Biochemist: The target is a CULT domain-containing protein from Labilithrix, with this sequence: MDARTPERPSSSEAESDTRASEEPWVRCADCSAEIAPVAAAISVNGAHLHEFVNPSAITFVVRCFAQAPGAVGVGERSTTWTWFPGFAWEIELCRRCAAHVGWSFHGVSVFYGLIRDRLV

The starting nanobody is: QVQLQESGGGLVQAGGSLRLSCAASGRTFSLYIMGWFRQAPGKEREFVAAVIWSGDRTYYADSVKGRFTISRDNAKNTVFLQMNSLKPEDTAVYYCAGIEERSSSPDGGFITYWGKGTQVTVSS

Computed backbone of the complex, before any changes:
Amino acid sequence: MDARTPERPSSSEAESDTRASEEPWVRCADCSAEIAPVAAAISVNGAHLHEFVNPSAITFVVRCFAQAPGAVGVGERSTTWTWFPGFAWEIELCRRCAAHVGWSFHGVSVFYGLIRDRLV
Amino acid sequence: QVQLQESGGGLVQAGGSLRLSCAASGRTFSLYIMGWFRQAPGKEREFVAAVIWSGDRTYYADSVKGRFTISRDNAKNTVFLQMNSLKPEDTAVYYCAGIEERSSSPDGGFITYWGKGTQVTVSS
């Protein structure tokens, strides 16, 4: 009867490109530039999603991120009307197309509130 | 409306300097931020520099820090980009951008105005 050969050298699974199969970024709705890694999503004050109304009575649904390398912070840093007590806000623009994508919040730490409707 | 007109582009040798100007006209009192973006052939447009209306905060892409200086003359609604130590990779169409802070807009955002662009060519 047949017997198995003792050992063969190796057979290993291919796996070098598995990370490329997932979209790892939230992107600018206007130009598709990479704004923030999906993995950078965080909760602030117990939630990832926040709904806020600005002084002009405009509602924003905001997603929180620890990093947003595709955005550039410009404008004055201000605590006036801040949505996150203890944090000063700064506007964040898409680095490619200058679309307003949200705010950065600066306090004991730094995080980003990105406008859901401005992301894809 | 707001109209933006760039000037000062041209051909320059590597290591040289150019100064770009962008004059804003029309309803311009609301331009909170003015800045520069650039687009090289076959590449995506990218941020270069920005300055707020007060002129005391400036922002630069890492690729231009220490070589480029942005400034603003609010009385003339003009932004300038002084470009020193130019490299061939700085070759691009440079676009002026004006960003209107809309606090009265029902959409709750900023409006971006673009100039037509000015060509900068840096020869090696």

Structural biologist: All structures and binding effects here are computed predictions, not measurements.

Biochemist: Numbering sequentially along each chain, what happens on changing the nanobody's serine 104 to proline?

Structural biologist: It is predicted to be tolerated. In CDR3, Ser104 only grazes target Ser56, and proline makes no lasting contact, so that touch seems dispensable. The starting nanobody remains the template, the best design so far on which each candidate is built.

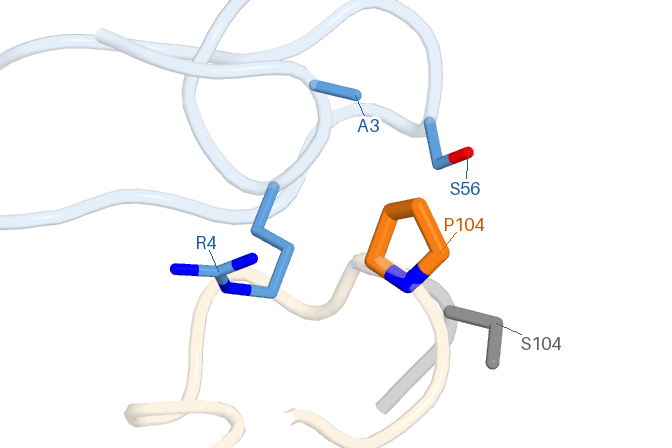
Serine 104 to proline, with the old side chain gray, the new one orange, and target Ala3, Arg4 and Ser56 blue. These views use one predicted model apiece and draw its polar contacts as dashes; the text counts only contacts that most of the models share.

Biochemist: What about alanine 50 to valine, in CDR2?

Structural biologist: Predicted binding is weaker. Ala50 lightly touches Val74 on a target strand, and with valine the complex has no reliable modelled arrangement. There may be too little room for a branched side chain, so alanine stays.

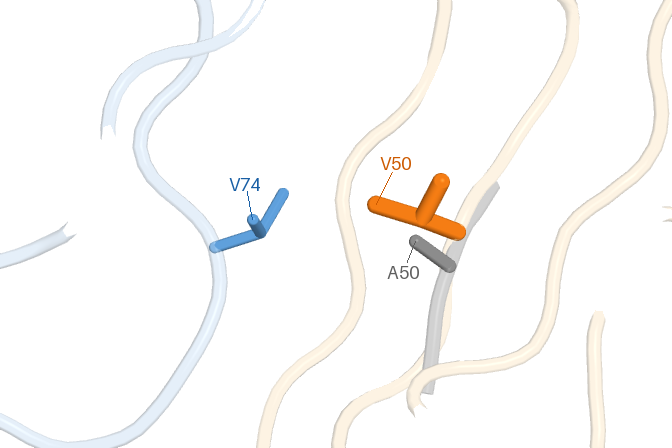
Alanine 50 to valine, beside target Val74.

Biochemist: And isoleucine 33 to tyrosine, in CDR1?

Structural biologist: That candidate underperforms in silico and is dropped. Ile33 makes a hydrophobic contact with target Val74, whereas the tyrosine version cannot be placed with confidence. The larger ring may fit this patch poorly.

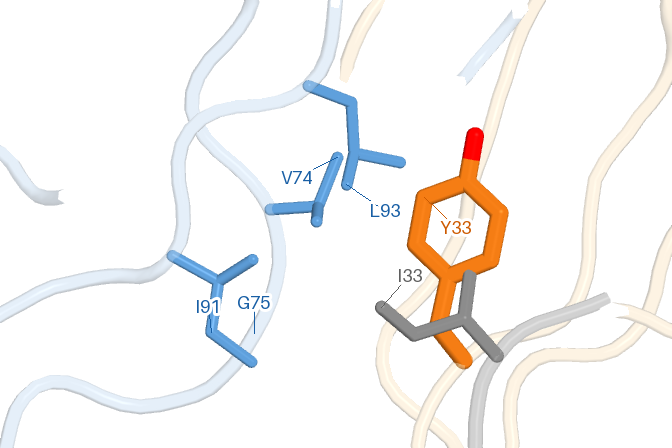
Isoleucine 33 to tyrosine, with target Val74, Gly75, Ile91 and Leu93.

Biochemist: How does tyrosine 32 to histidine fare?

Structural biologist: Predicted affinity falls, so tyrosine is kept. This CDR1 residue rests against target Gly75 and Ile91 and hydrogen-bonds to the backbone of Glu76. Histidine yields no dependable pose, perhaps because its shorter, more polar side chain cannot supply both the packing and the bond.

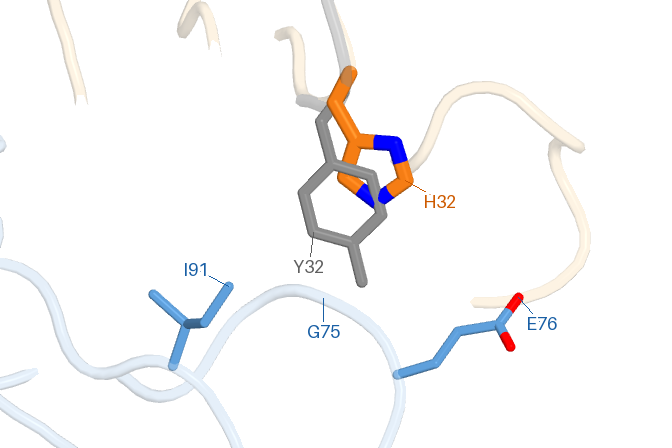
Tyrosine 32 to histidine, with target Gly75, Glu76 and Ile91.

Biochemist: What does phenylalanine 110 to proline do in CDR3?

Structural biologist: It is predicted to be damaging and is set aside. Phe110 lies against target Ile91 and His100, and with proline the binding geometry becomes uncertain. Proline removes the aromatic surface and restricts the backbone, and either could be responsible.

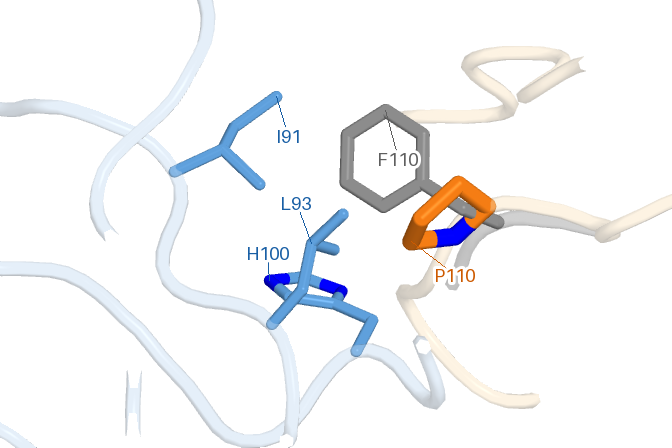
Phenylalanine 110 to proline, with target Ile91, Leu93 and His100.

Biochemist: What comes of arginine 57 to serine, in CDR2?

Structural biologist: Predicted binding is about the same, and the template stands. Arg57 sits near target Arg77, another positive charge, while serine has no persistent partner. Removing the like charge might be expected to help, but the repulsion may be small if these flexible side chains can move apart.

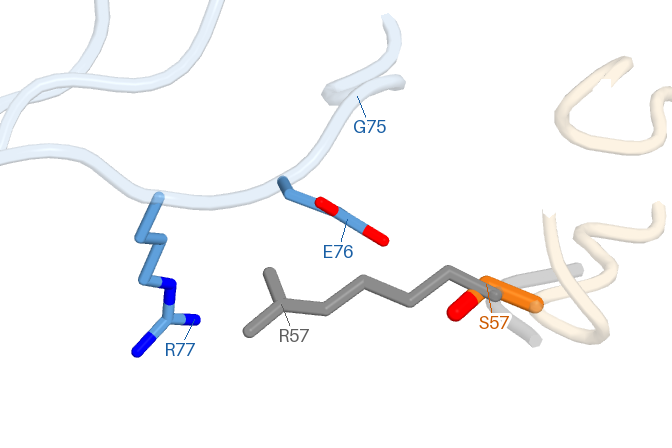
Arginine 57 to serine, with target Gly75, Glu76 and Arg77.

Biochemist: And serine 103 to asparagine, in CDR3?

Structural biologist: The change is predicted to be tolerated, without a gain, so it is not carried forward. Ser103 has no stable contact, and the longer asparagine just brushes target Ser56 and Ile58. Such glancing contact apparently adds little.

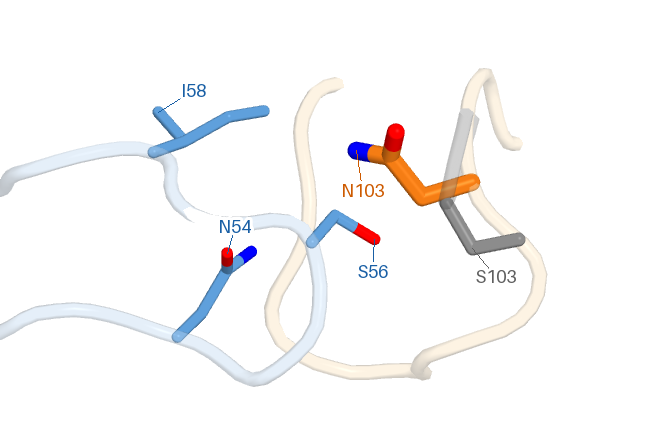
Serine 103 to asparagine, with target Asn54, Ser56 and Ile58.

Biochemist: What about isoleucine 33 to asparagine?

Structural biologist: Predicted affinity falls, and isoleucine stays. Where Ile33 meets target Val74, the polar asparagine gives no convincing complex. Taken with the tyrosine result, this suggests that the site favors a nonpolar side chain of moderate size.

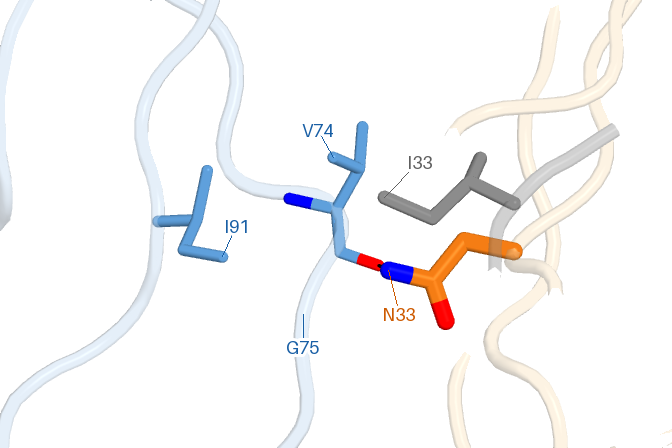
Isoleucine 33 to asparagine, with target Val74, Gly75 and Ile91.

Biochemist: How does tyrosine 32 to serine compare with the template?

Structural biologist: It underperforms in silico, with no trustworthy pose. Serine is probably too short to cover target Gly75 and Ile91 or reach the Glu76 backbone. Since neither a small hydroxyl side chain nor histidine's ring substitutes, tyrosine's combination of length and surface seems to matter, and it is retained.

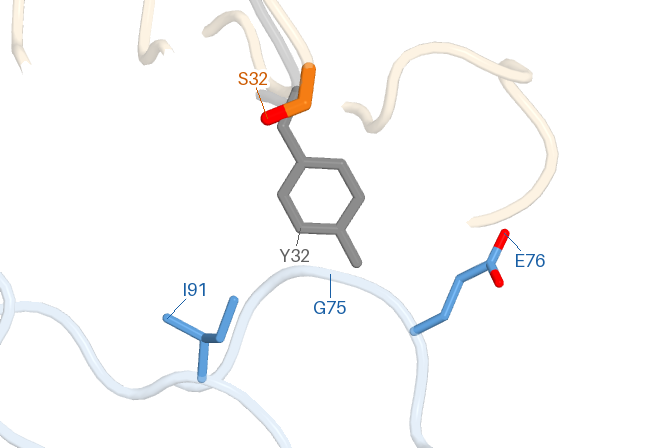
Tyrosine 32 to serine, with target Gly75, Glu76 and Ile91.

Biochemist: What is the effect of serine 104 to phenylalanine?

Structural biologist: It is predicted to be damaging and is not kept. Serine's light touch on target Ser56 gives way to an uncertain placement of the nanobody. A bulky hydrophobic ring may be a poor neighbor for this small polar loop residue.

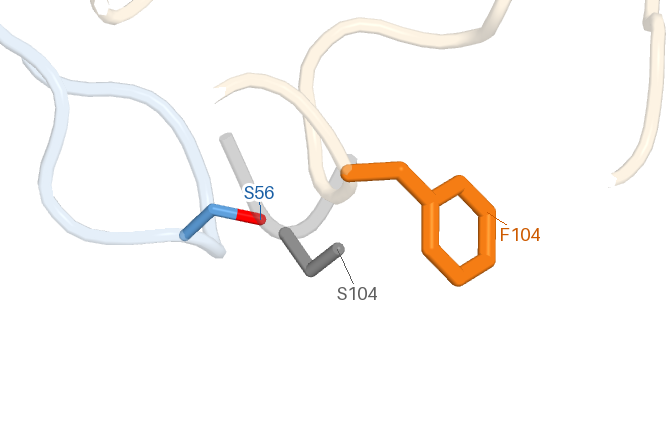
Serine 104 to phenylalanine, near target Ser56.

Biochemist: And serine 104 to leucine?

Structural biologist: Predicted binding is weaker here too, leaving the template unchanged. Serine skims target Ser56, but leucine gives no reliable pose from which to read contacts. With compact proline tolerated, the likely problem for both leucine and phenylalanine is hydrophobic bulk rather than loss of the hydroxyl.

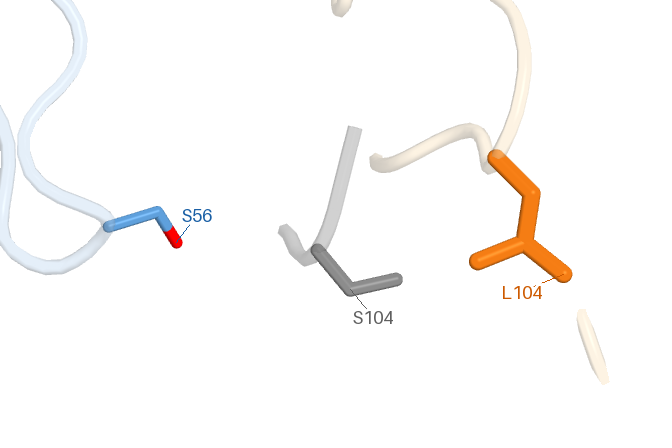
Serine 104 to leucine near target Ser56, with the candidate laid onto the template's pose.

Biochemist: What happens with threonine 112 to arginine, in CDR3?

Structural biologist: Predicted affinity rises sharply, and this candidate becomes the template. Thr112 hydrogen-bonds to the backbone of target Ala98. Arginine instead forms a salt bridge with target Asp30, hydrogen-bonds to the backbone of Cys97, and lies along Cys97, Ala98 and Ala99. Its long aliphatic stem seems to suit these small loop residues while carrying a positive charge within reach of the aspartate.

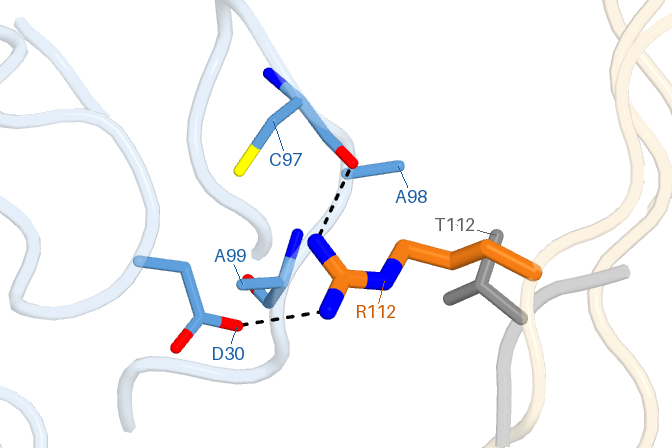
Threonine 112 to arginine, with target Asp30, Cys97, Ala98 and Ala99.

Biochemist: On that template, what does aspartate 107 to serine do?

Structural biologist: Predicted binding is essentially unchanged, so aspartate remains. Either residue at this CDR3 position makes a backbone hydrogen bond to target Arg118, which may be why the side chain matters little. Elsewhere in this candidate, the nanobody's Arg57 comes close to the like charge of target Arg77 again.

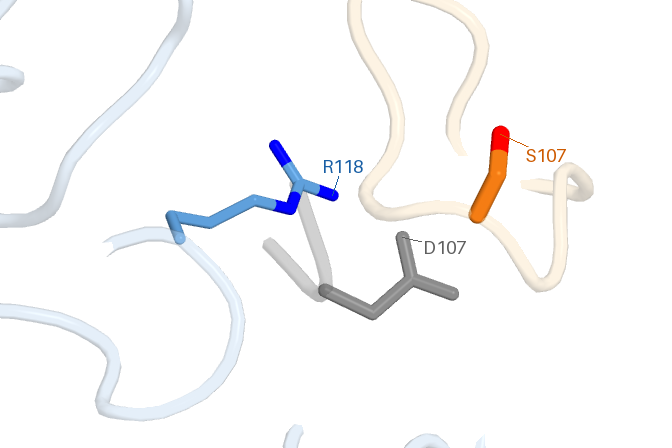
Aspartate 107 to serine near target Arg118, with the template laid onto the candidate's pose.

Biochemist: How about arginine 112 to leucine?

Structural biologist: Predicted affinity falls steeply, and arginine is kept. The leucine candidate has no well-defined binding mode. Its side chain can form neither the salt bridge to target Asp30 nor the hydrogen bond to Cys97, which suggests that nonpolar surface alone cannot do arginine's job.

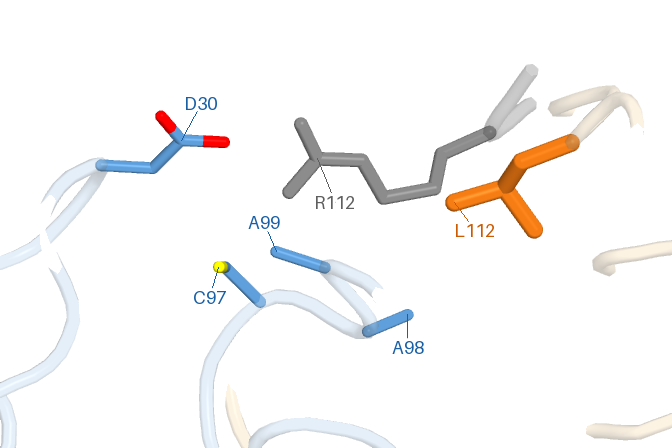
Arginine 112 to leucine, with target Asp30, Cys97, Ala98 and Ala99.

Biochemist: And isoleucine 52 to tyrosine, in CDR2?

Structural biologist: This candidate underperforms in silico and is dropped. Both side chains sit against Gly75 and Glu76 in a target loop, so the contacts do not explain the difference.

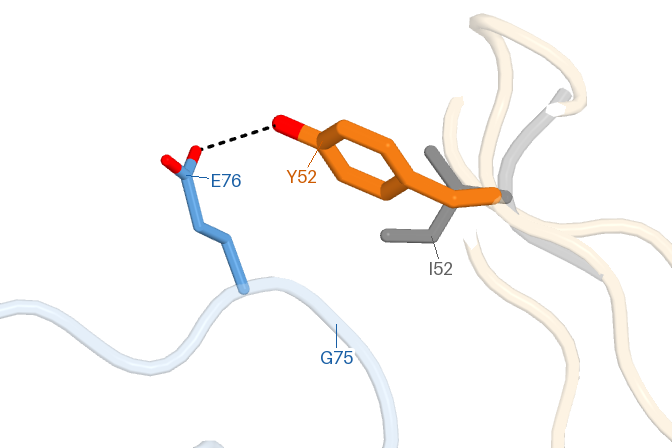
Isoleucine 52 to tyrosine, with target Gly75 and Glu76.

Biochemist: What does proline 106 to glycine do in CDR3?

Structural biologist: It is predicted to be advantageous, and the candidate becomes the template. Pro106 grazes target Phe60, whereas glycine grazes Ile58, and the nanobody's Arg112 loses its packing against target Cys97 while keeping the hydrogen bond. These shifts do not account for the gain. Glycine's flexibility might let the loop settle more comfortably, but that is conjecture.

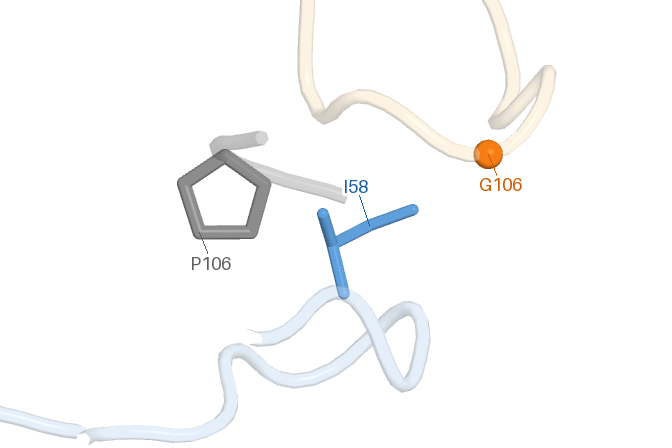
Proline 106 to glycine near target Ile58, with the template laid onto the candidate's pose.

Biochemist: Which design is best overall?

Structural biologist: The one combining threonine 112 to arginine with proline 106 to glycine. Its predicted binding is far stronger than the starting nanobody's, and its interface is modelled with confidence. Its sequence is: QVQLQESGGGLVQAGGSLRLSCAASGRTFSLYIMGWFRQAPGKEREFVAAVIWSGDRTYYADSVKGRFTISRDNAKNTVFLQMNSLKPEDTAVYYCAGIEERSSSGDGGFIRYWGKGTQVTVSS

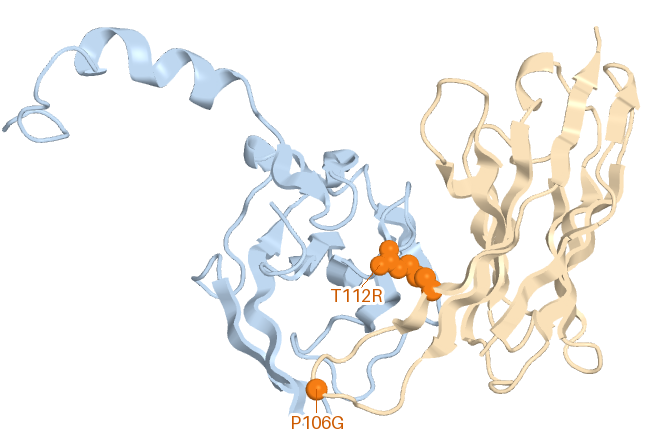
The whole final complex, with the target pale blue, the nanobody pale orange, and side chains that differ from the start as orange spheres.

Biochemist: So what does this target want from a binder?

Structural biologist: The predictions favor a long, positively charged side chain at nanobody position 112, where arginine pairs with target Asp30 and lies along the loop from Cys97 to Ala99. They also favor tyrosine at 32 for packing and a hydrogen bond to the target backbone, phenylalanine at 110 against target Ile91 and His100, and isoleucines at 33 and 52 over the target stretch from Val74 to Glu76. Glycine is preferred to proline at 106.

Other nanobody residues support the modelled interface, though no candidate tests them. In CDR2, Tyr59 covers target Gly73 to Gly75. In the framework, Phe37, Phe47 and Trp114 set aromatic rings against the target loop from Arg95 to Ala98, while Glu44 forms a salt bridge with target Arg96 and Arg45 hydrogen-bonds to that residue's backbone.

Nanobody positions 57, 103 and 107 accept the polar replacements tried, with no predicted benefit. The predictions argue against extra bulk at 50, large hydrophobic residues at 104, tyrosine at 33 or 52, asparagine at 33, shorter side chains at 32, proline at 110 and, most strongly, trading the arginine at 112 for nonpolar leucine.